# Mutating a nanobody against a winged helix-turn-helix regulator

The starting design was a 113-residue nanobody set against a largely helical face of a winged helix-turn-helix transcriptional regulator from the Bacteroidota/Chlorobiota group.

Target sequence: MRIFAKTDVEMDNVELNAKKLEQLASRLKAIAHPVRIAIIEMLSNDSRLSVTEIYQLLDIEQAAASHHLNIMKNKGILESRREGKKIFYSLQNESLSEIIQCVNKCKD

Starting nanobody: QVQLVESGGGLVQPGRSLRLSCAASGYTLSDKSVAWYRQAPGKQRELVASIYTFGKTYYADSVKGRFTISRDNGKNTVYLQMNSLKPEDTAVYYCNVLLKNYWGQGTQVTVSS

The two are predicted to dock like this:
């Protein structure tokens, strides 16, 4: 039974919404890790930390910390900036921190 | 209903100590990451020290070795012990629960001869 026909504009909007949902899911998967949640906490309130500070705080190997940071950067959660010999990380999007705050409230 | 109240600030001479308190009501701090920030007039707010849920503490280079962050779960309070105070430590000090928009009103610390 053929009930509905959509215009090209409506099909484009449906496809855009599906792409946005896939991106949200990918971002949520990237932050659903204890180490990555800790990194987000450390970078709260427009703070930035060097790679050295991050792996020392986490008490993990530099390569492991760099792995998490690269994943989070590639997913658009973090941004980095080189200043001299050091690389600093910060949160890329403040709206992402609202999602994390909602996850933290679910524990309450 | 969530309130954070900073206290313990004041006017002191260089080299002296102060202990700041961040007391919470309507919210439990013992399982939260809490940080102290400071803001001097005309400057951006900066991170001073953090105590994280995973048991580690962070200190900015400018205060490392002089300041200590700690918590007292029985009093639902986080402290900032500030030793060997310098004029550049002059600022309003704020506590904050990380990843939450819970801020206190701040407490003034003035270090001056």

Numbering is sequential along each chain and follows no antibody scheme. The binder's CDR2 loop lay across target Ala38, Met42 and Leu57, while CDR3 reached target Ile40, Glu41 and Ile100. Binder Ser33 in CDR1 hydrogen-bonded to target Glu41, and binder Tyr37 and Asn96 to target Asn45. All structures and effects on binding here are computed predictions, not measurements.

## Design 1: S33G and K56W

Binder Ser33 had bonded to target Glu41, and Lys56 in CDR2 had rested on target Leu57 and formed a salt bridge with Asp59. Together, the mutations were predicted to make the nanobody bind far worse. No reliable pose emerged, so neither could be singled out.

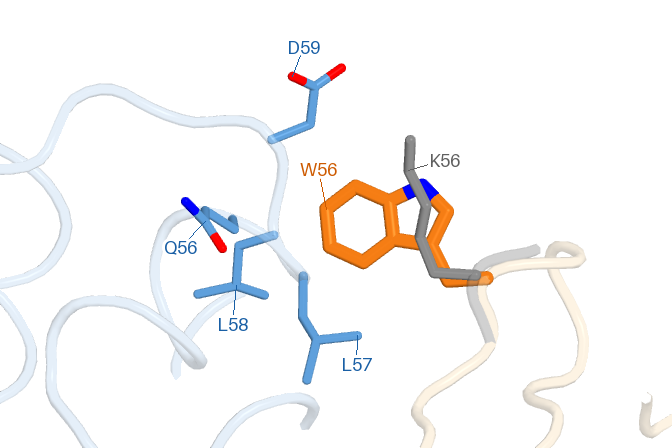
K56W laid onto the earlier pose near target Leu57 and Asp59, with the old side chain gray, the new one orange and target residues blue. Only one of the repeated predictions is pictured each time, with dashes for its possible hydrogen bonds; the description keeps to bonds found in a majority of the models.

## Design 2: K56W and K100Q

K56W was now paired with a mutation of CDR3 Lys100, which had only grazed target Asn104, Lys105 and Asp108. With both present, the modelled hold loosened greatly. The binder could not be placed with confidence, leaving the cause unclear.

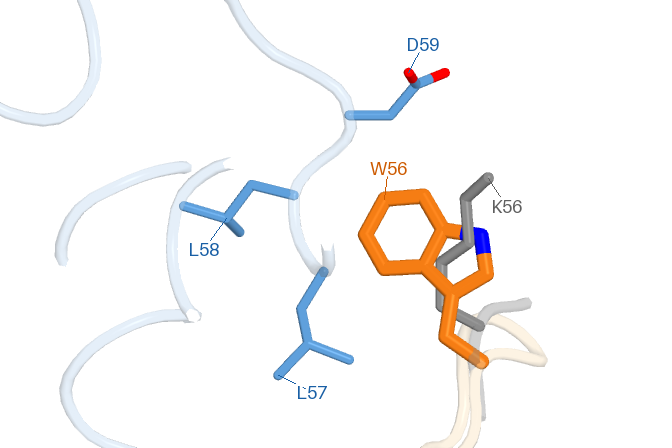
K56W beside target Leu57, Leu58 and Asp59.

## Design 3: S33A and K100Q

Binder Ser33 gave up the hydroxyl that bonded to target Glu41, and the peripheral Lys100 gave up its charge. The predicted outcome was an improvement, and this became the running best. Ala33 packed against target Glu41 and Gln100 against target Gln101, while the backbone of binder Thr53 gained a hydrogen bond to Glu41. That bond may have compensated for the lost one.

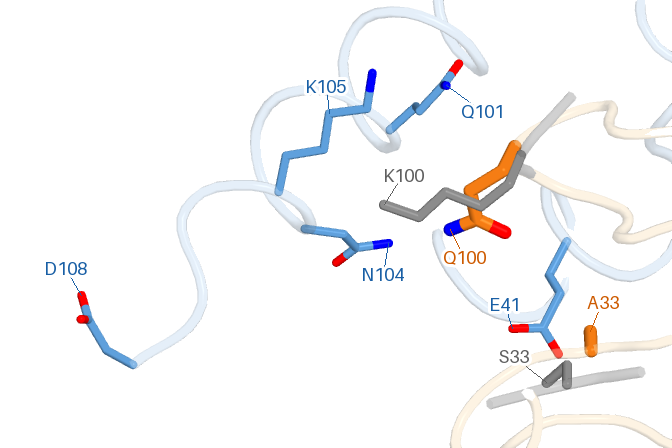
S33A and K100Q with target Glu41, Gln101, Asn104, Lys105 and Asp108.

## Design 4: T53H and F54V

In CDR2, Thr53 had held target Glu41 through both backbone and side chain, and Phe54 had covered target Ala38 and Met42. For computed binding, the pair was highly detrimental. His53 scarcely reached Glu41, and Val54 found no steady partner. Losing polar and hydrophobic anchors together probably explains the drop.

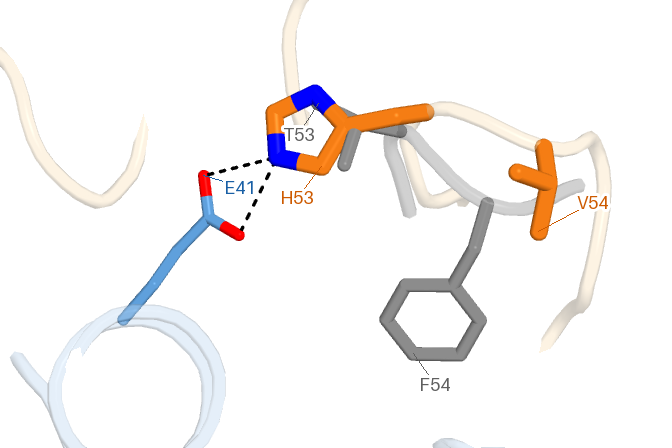
T53H and F54V near target Glu41, with the old binder laid onto the new pose.

## Design 5: K56L and T57S

Binder Lys56 had leaned on target Leu57, which binder Thr57 only brushed. The mutations made the nanobody bind worse in the prediction. Both new residues kept much the same contacts, so these do not explain the decline.

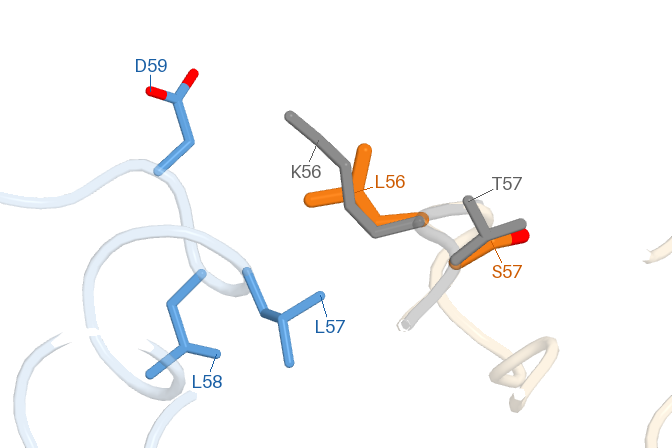
K56L and T57S beside target Leu57, Leu58 and Asp59.

## Design 6: T53M

Binder Thr53, a hydrogen-bond partner of target Glu41, was changed alone. With methionine there, the predicted grip weakened sharply, and no dependable pose remained. Methionine is longer and lacks a hydroxyl, so it probably suited the carboxylate poorly.

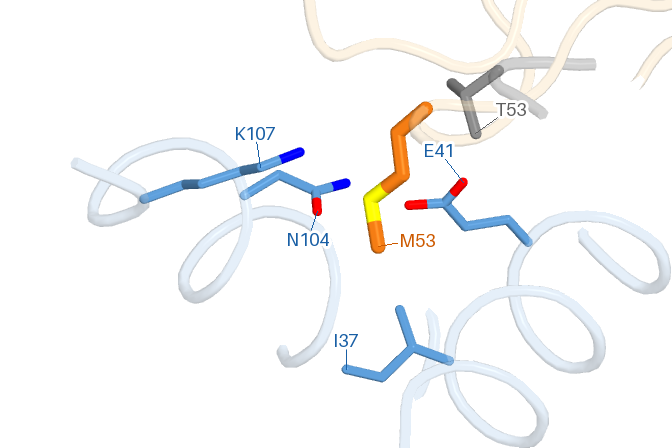
T53M among target Ile37, Glu41, Asn104 and Lys107.

## Design 7: Y52F and V97N

CDR2 Tyr52 had spanned target Glu41, Met42 and Leu57, while CDR3 Val97 hardly met target Asn45. The result was a steep decline in computed binding, with no trustworthy pose. Either losing the tyrosine hydroxyl or placing a polar residue at the base of CDR3 could have been responsible.

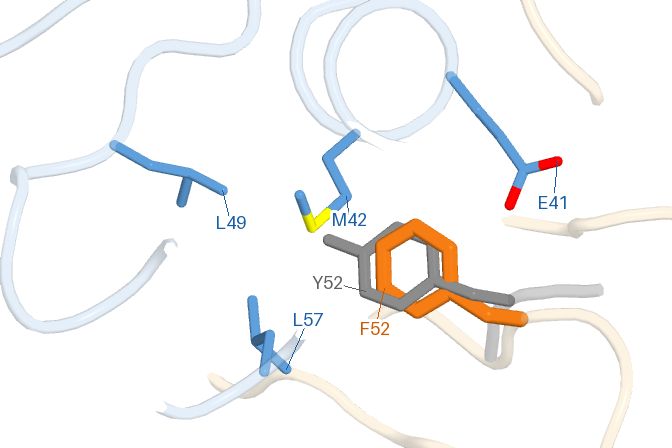
Y52F laid onto the earlier pose, with target Glu41, Met42, Leu49 and Leu57.

## Design 8: T53I and F54Y

Binder Thr53, bonded to target Glu41, lost its hydroxyl, and Phe54, lying on target Ala38 and Met42, gained one. For predicted binding, this was strongly detrimental. Neither new residue kept a stable contact. Isoleucine branches like threonine, which suggests that branching was not enough, although Tyr54 may share the blame.

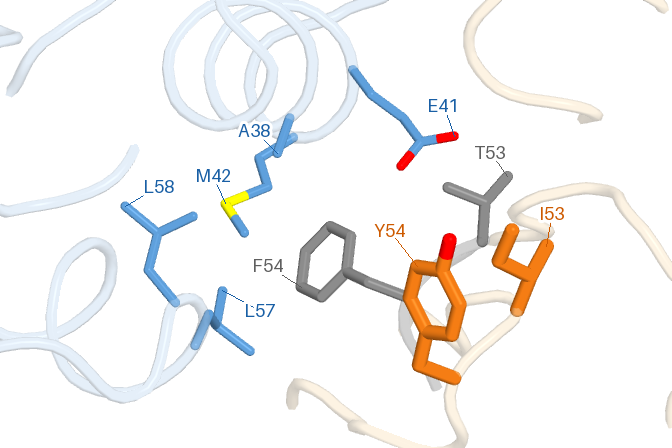
T53I and F54Y with target Ala38, Glu41, Met42, Leu57 and Leu58.

## Design 9: Y58L and Y102K

CDR2 Tyr58 had lain across target Leu49, Glu53 and Leu57, and CDR3 Tyr102 had skimmed target Gln101 and Lys105. The mutant was expected to bind worse. Leu58 reached only Leu57, and Lys102 had no lasting contact. The smaller leucine probably covered the patch less well, though its effect was not isolated.

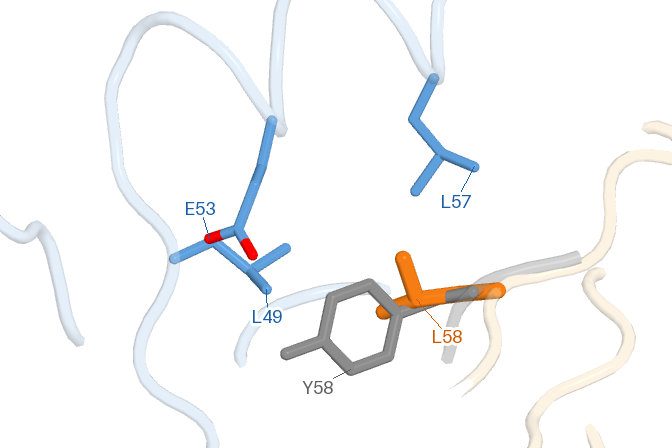
Y58L against target Leu49, Glu53 and Leu57.

## Design 10: A33G and N101G

Binder Ala33 had packed against target Glu41, and CDR3 Asn101 had hydrogen-bonded to target Asn45. With both glycines present, the modelled hold tightened, giving a new running best. The glycines made little contact, but binder Tyr37 in the framework regained its bond to the Asn45 side chain, and binder Phe54 reached target Leu57. Removing side chains may have let their neighbours settle more closely.

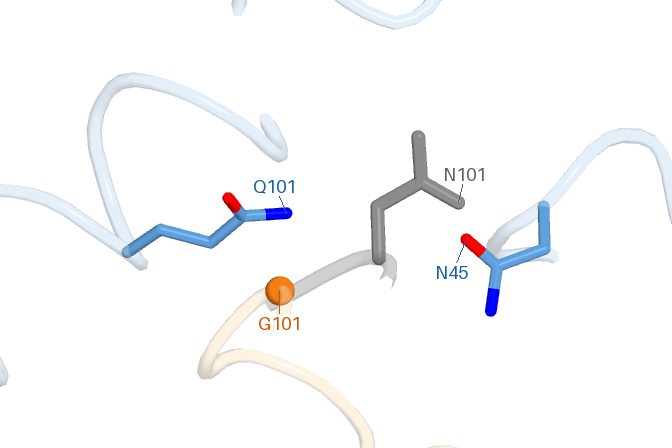
N101G with target Asn45 and Gln101.

## Design 11: Y58D and Y102E

Binder Tyr58 had rested on target Leu49 and Leu57, and Tyr102 on target Lys105. Making both acidic brought a large predicted decline and left the pose uncertain. Aspartate plausibly suited the two leucines and nearby target Glu53 poorly, but Glu102 may also have contributed.

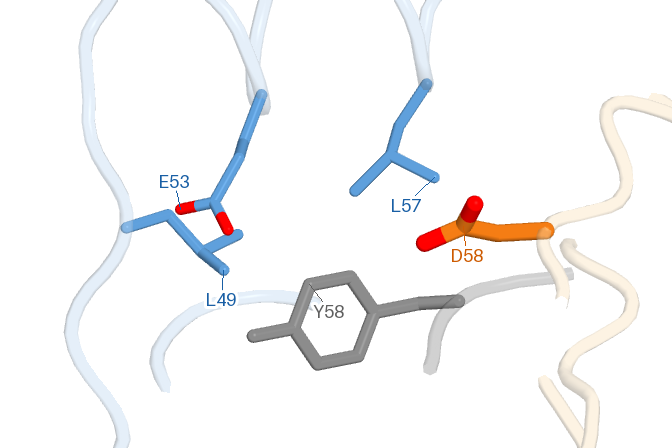
Y58D near target Leu49, Glu53 and Leu57.

## Design 12: G33A and Q100R

Binder Gly33 had grazed target Glu41, while Gln100 had packed against target Asn104 and made a backbone hydrogen bond with Lys105. As far as modelled binding went, the pair was detrimental. Ala33 pressed on Glu41, and Arg100 kept Asn104 but lost the bond. A positive charge near target Lys105 may have been unfavorable, though the alanine cannot be excluded.

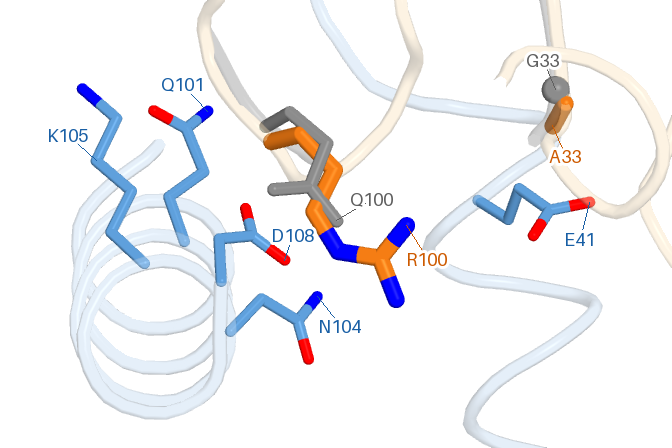
G33A and Q100R with target Glu41, Gln101, Asn104, Lys105 and Asp108.

## Design 13: F54H

Binder Phe54 had sat on target Ala38, Met42 and Leu57. Histidine was predicted to make the nanobody bind far worse. The binder adopted a different pose in which His54 had no steady contact. A smaller, polar ring was probably a poor match for this hydrophobic surface.

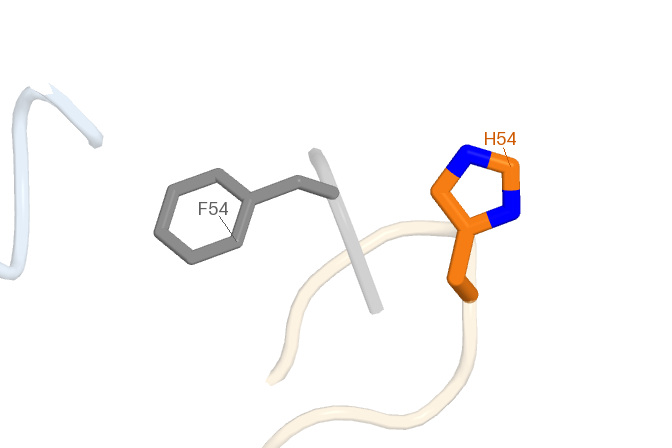
F54H with the old binder laid onto the new pose and no target residue close enough to draw.

## Design 14: T53S

Binder Thr53 had both bonded to and packed against target Glu41. With serine in its place, the computed hold stayed about the same, and the running best kept threonine. Ser53 preserved the backbone and side-chain bonds, although its packing was lost, as was that of binder Phe54 on target Leu57. Set beside T53M, this suggests that a small side chain with a hydroxyl mattered more than the methyl group.

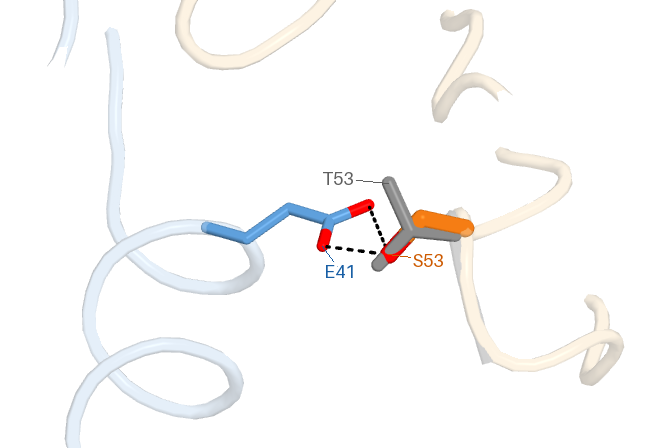
T53S beside target Glu41.

## Design 15: K56W

Binder Lys56, resting on target Leu57, was changed alone. The outcome for predicted binding was an improvement, and the mutation was carried forward. The pose shifted, with Trp56 lying against target Pro34, Val35, Ala38 and Leu58 and hydrogen-bonding to the Leu58 backbone. Binder Asp31 and Thr53 gained bonds to target Lys107, and binder Gly33 to target Glu41.

The indole probably suited this patch by offering a broad nonpolar face and a hydrogen-bond donor. The same mutation had fared badly in designs 1 and 2, so its value apparently depended on the residues at binder positions 33, 100 and 101.

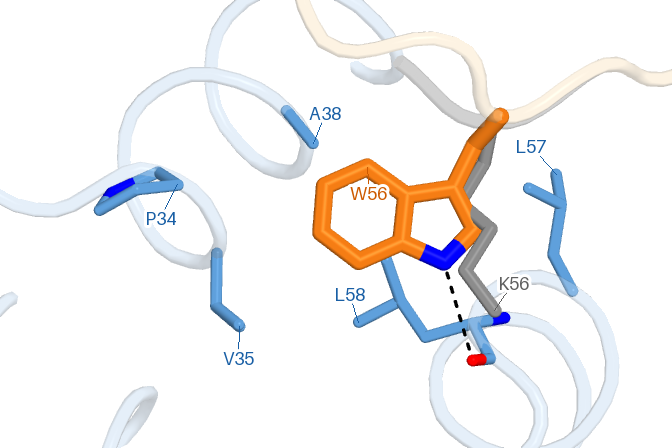
K56W with target Pro34, Val35, Ala38, Leu57 and Leu58, the old binder laid onto the new pose.

## Design 16: T53L and L99F

Binder Thr53 had bonded to target Glu41 and Lys107, and CDR3 Leu99 had nestled among target Ile40, Glu41, Ser44 and Val103. For expected binding, the pair was severely detrimental, and no credible pose was found. Leu53 lacked the hydroxyl and Phe99 may have been too bulky, but the effects could not be separated.

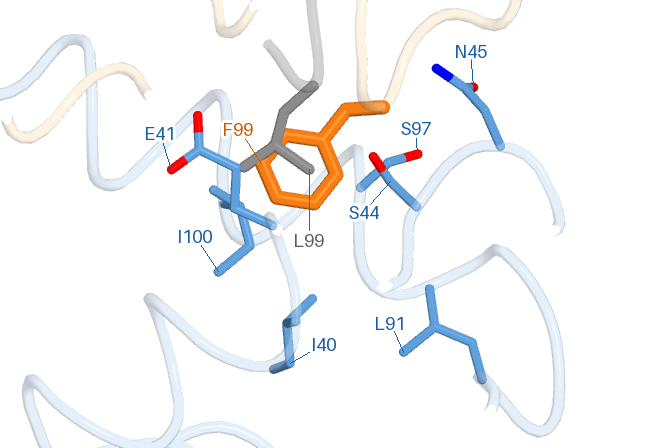
L99F among target Ile40, Glu41, Ser44, Asn45, Leu91, Ser97 and Ile100.

## The final design and what the target wants

Design 15 was the overall best. It carried S33G, K56W, K100Q and N101G and was predicted to bind far better than the start, with a confidently modelled interface.

Final nanobody: QVQLVESGGGLVQPGRSLRLSCAASGYTLSDKGVAWYRQAPGKQRELVASIYTFGWTYYADSVKGRFTISRDNGKNTVYLQMNSLKPEDTAVYYCNVLLQGYWGQGTQVTVSS

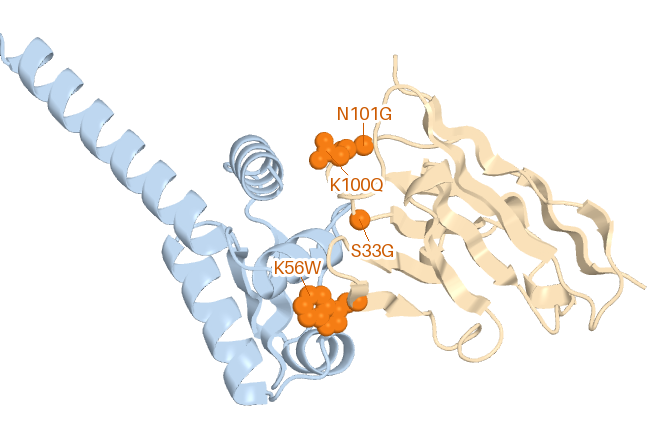
The final complex, with the target pale blue, the binder pale orange and side chains that differ from the start as orange spheres.

The predictions favor an interface carried by CDR2. Binder position 53 prefers a small hydroxyl-bearing residue, threonine or serine, facing target Glu41. Around it, aromatic side chains cover the hydrophobic surface: binder Tyr52 on target Met42 and Leu57, Phe54 on target Pro34 and Ile37, Tyr58 on target Leu57, and Trp56 between target Pro34 and Leu58. That tryptophan helped only alongside binder Gly33, Gln100 and Gly101.

The favored design also keeps binder Leu98 and Leu99 against target Glu41 and Ser44, and binder Tyr37 and Asn96 bonded to target Asn45, though none was tested alone. The predictions disfavor a bulky residue at binder position 53 and histidine at 54. Less certainly, because these mutations came in pairs, they argue against replacing the tyrosines at 52, 58 and 102, enlarging Leu99 or putting a positive charge at 100.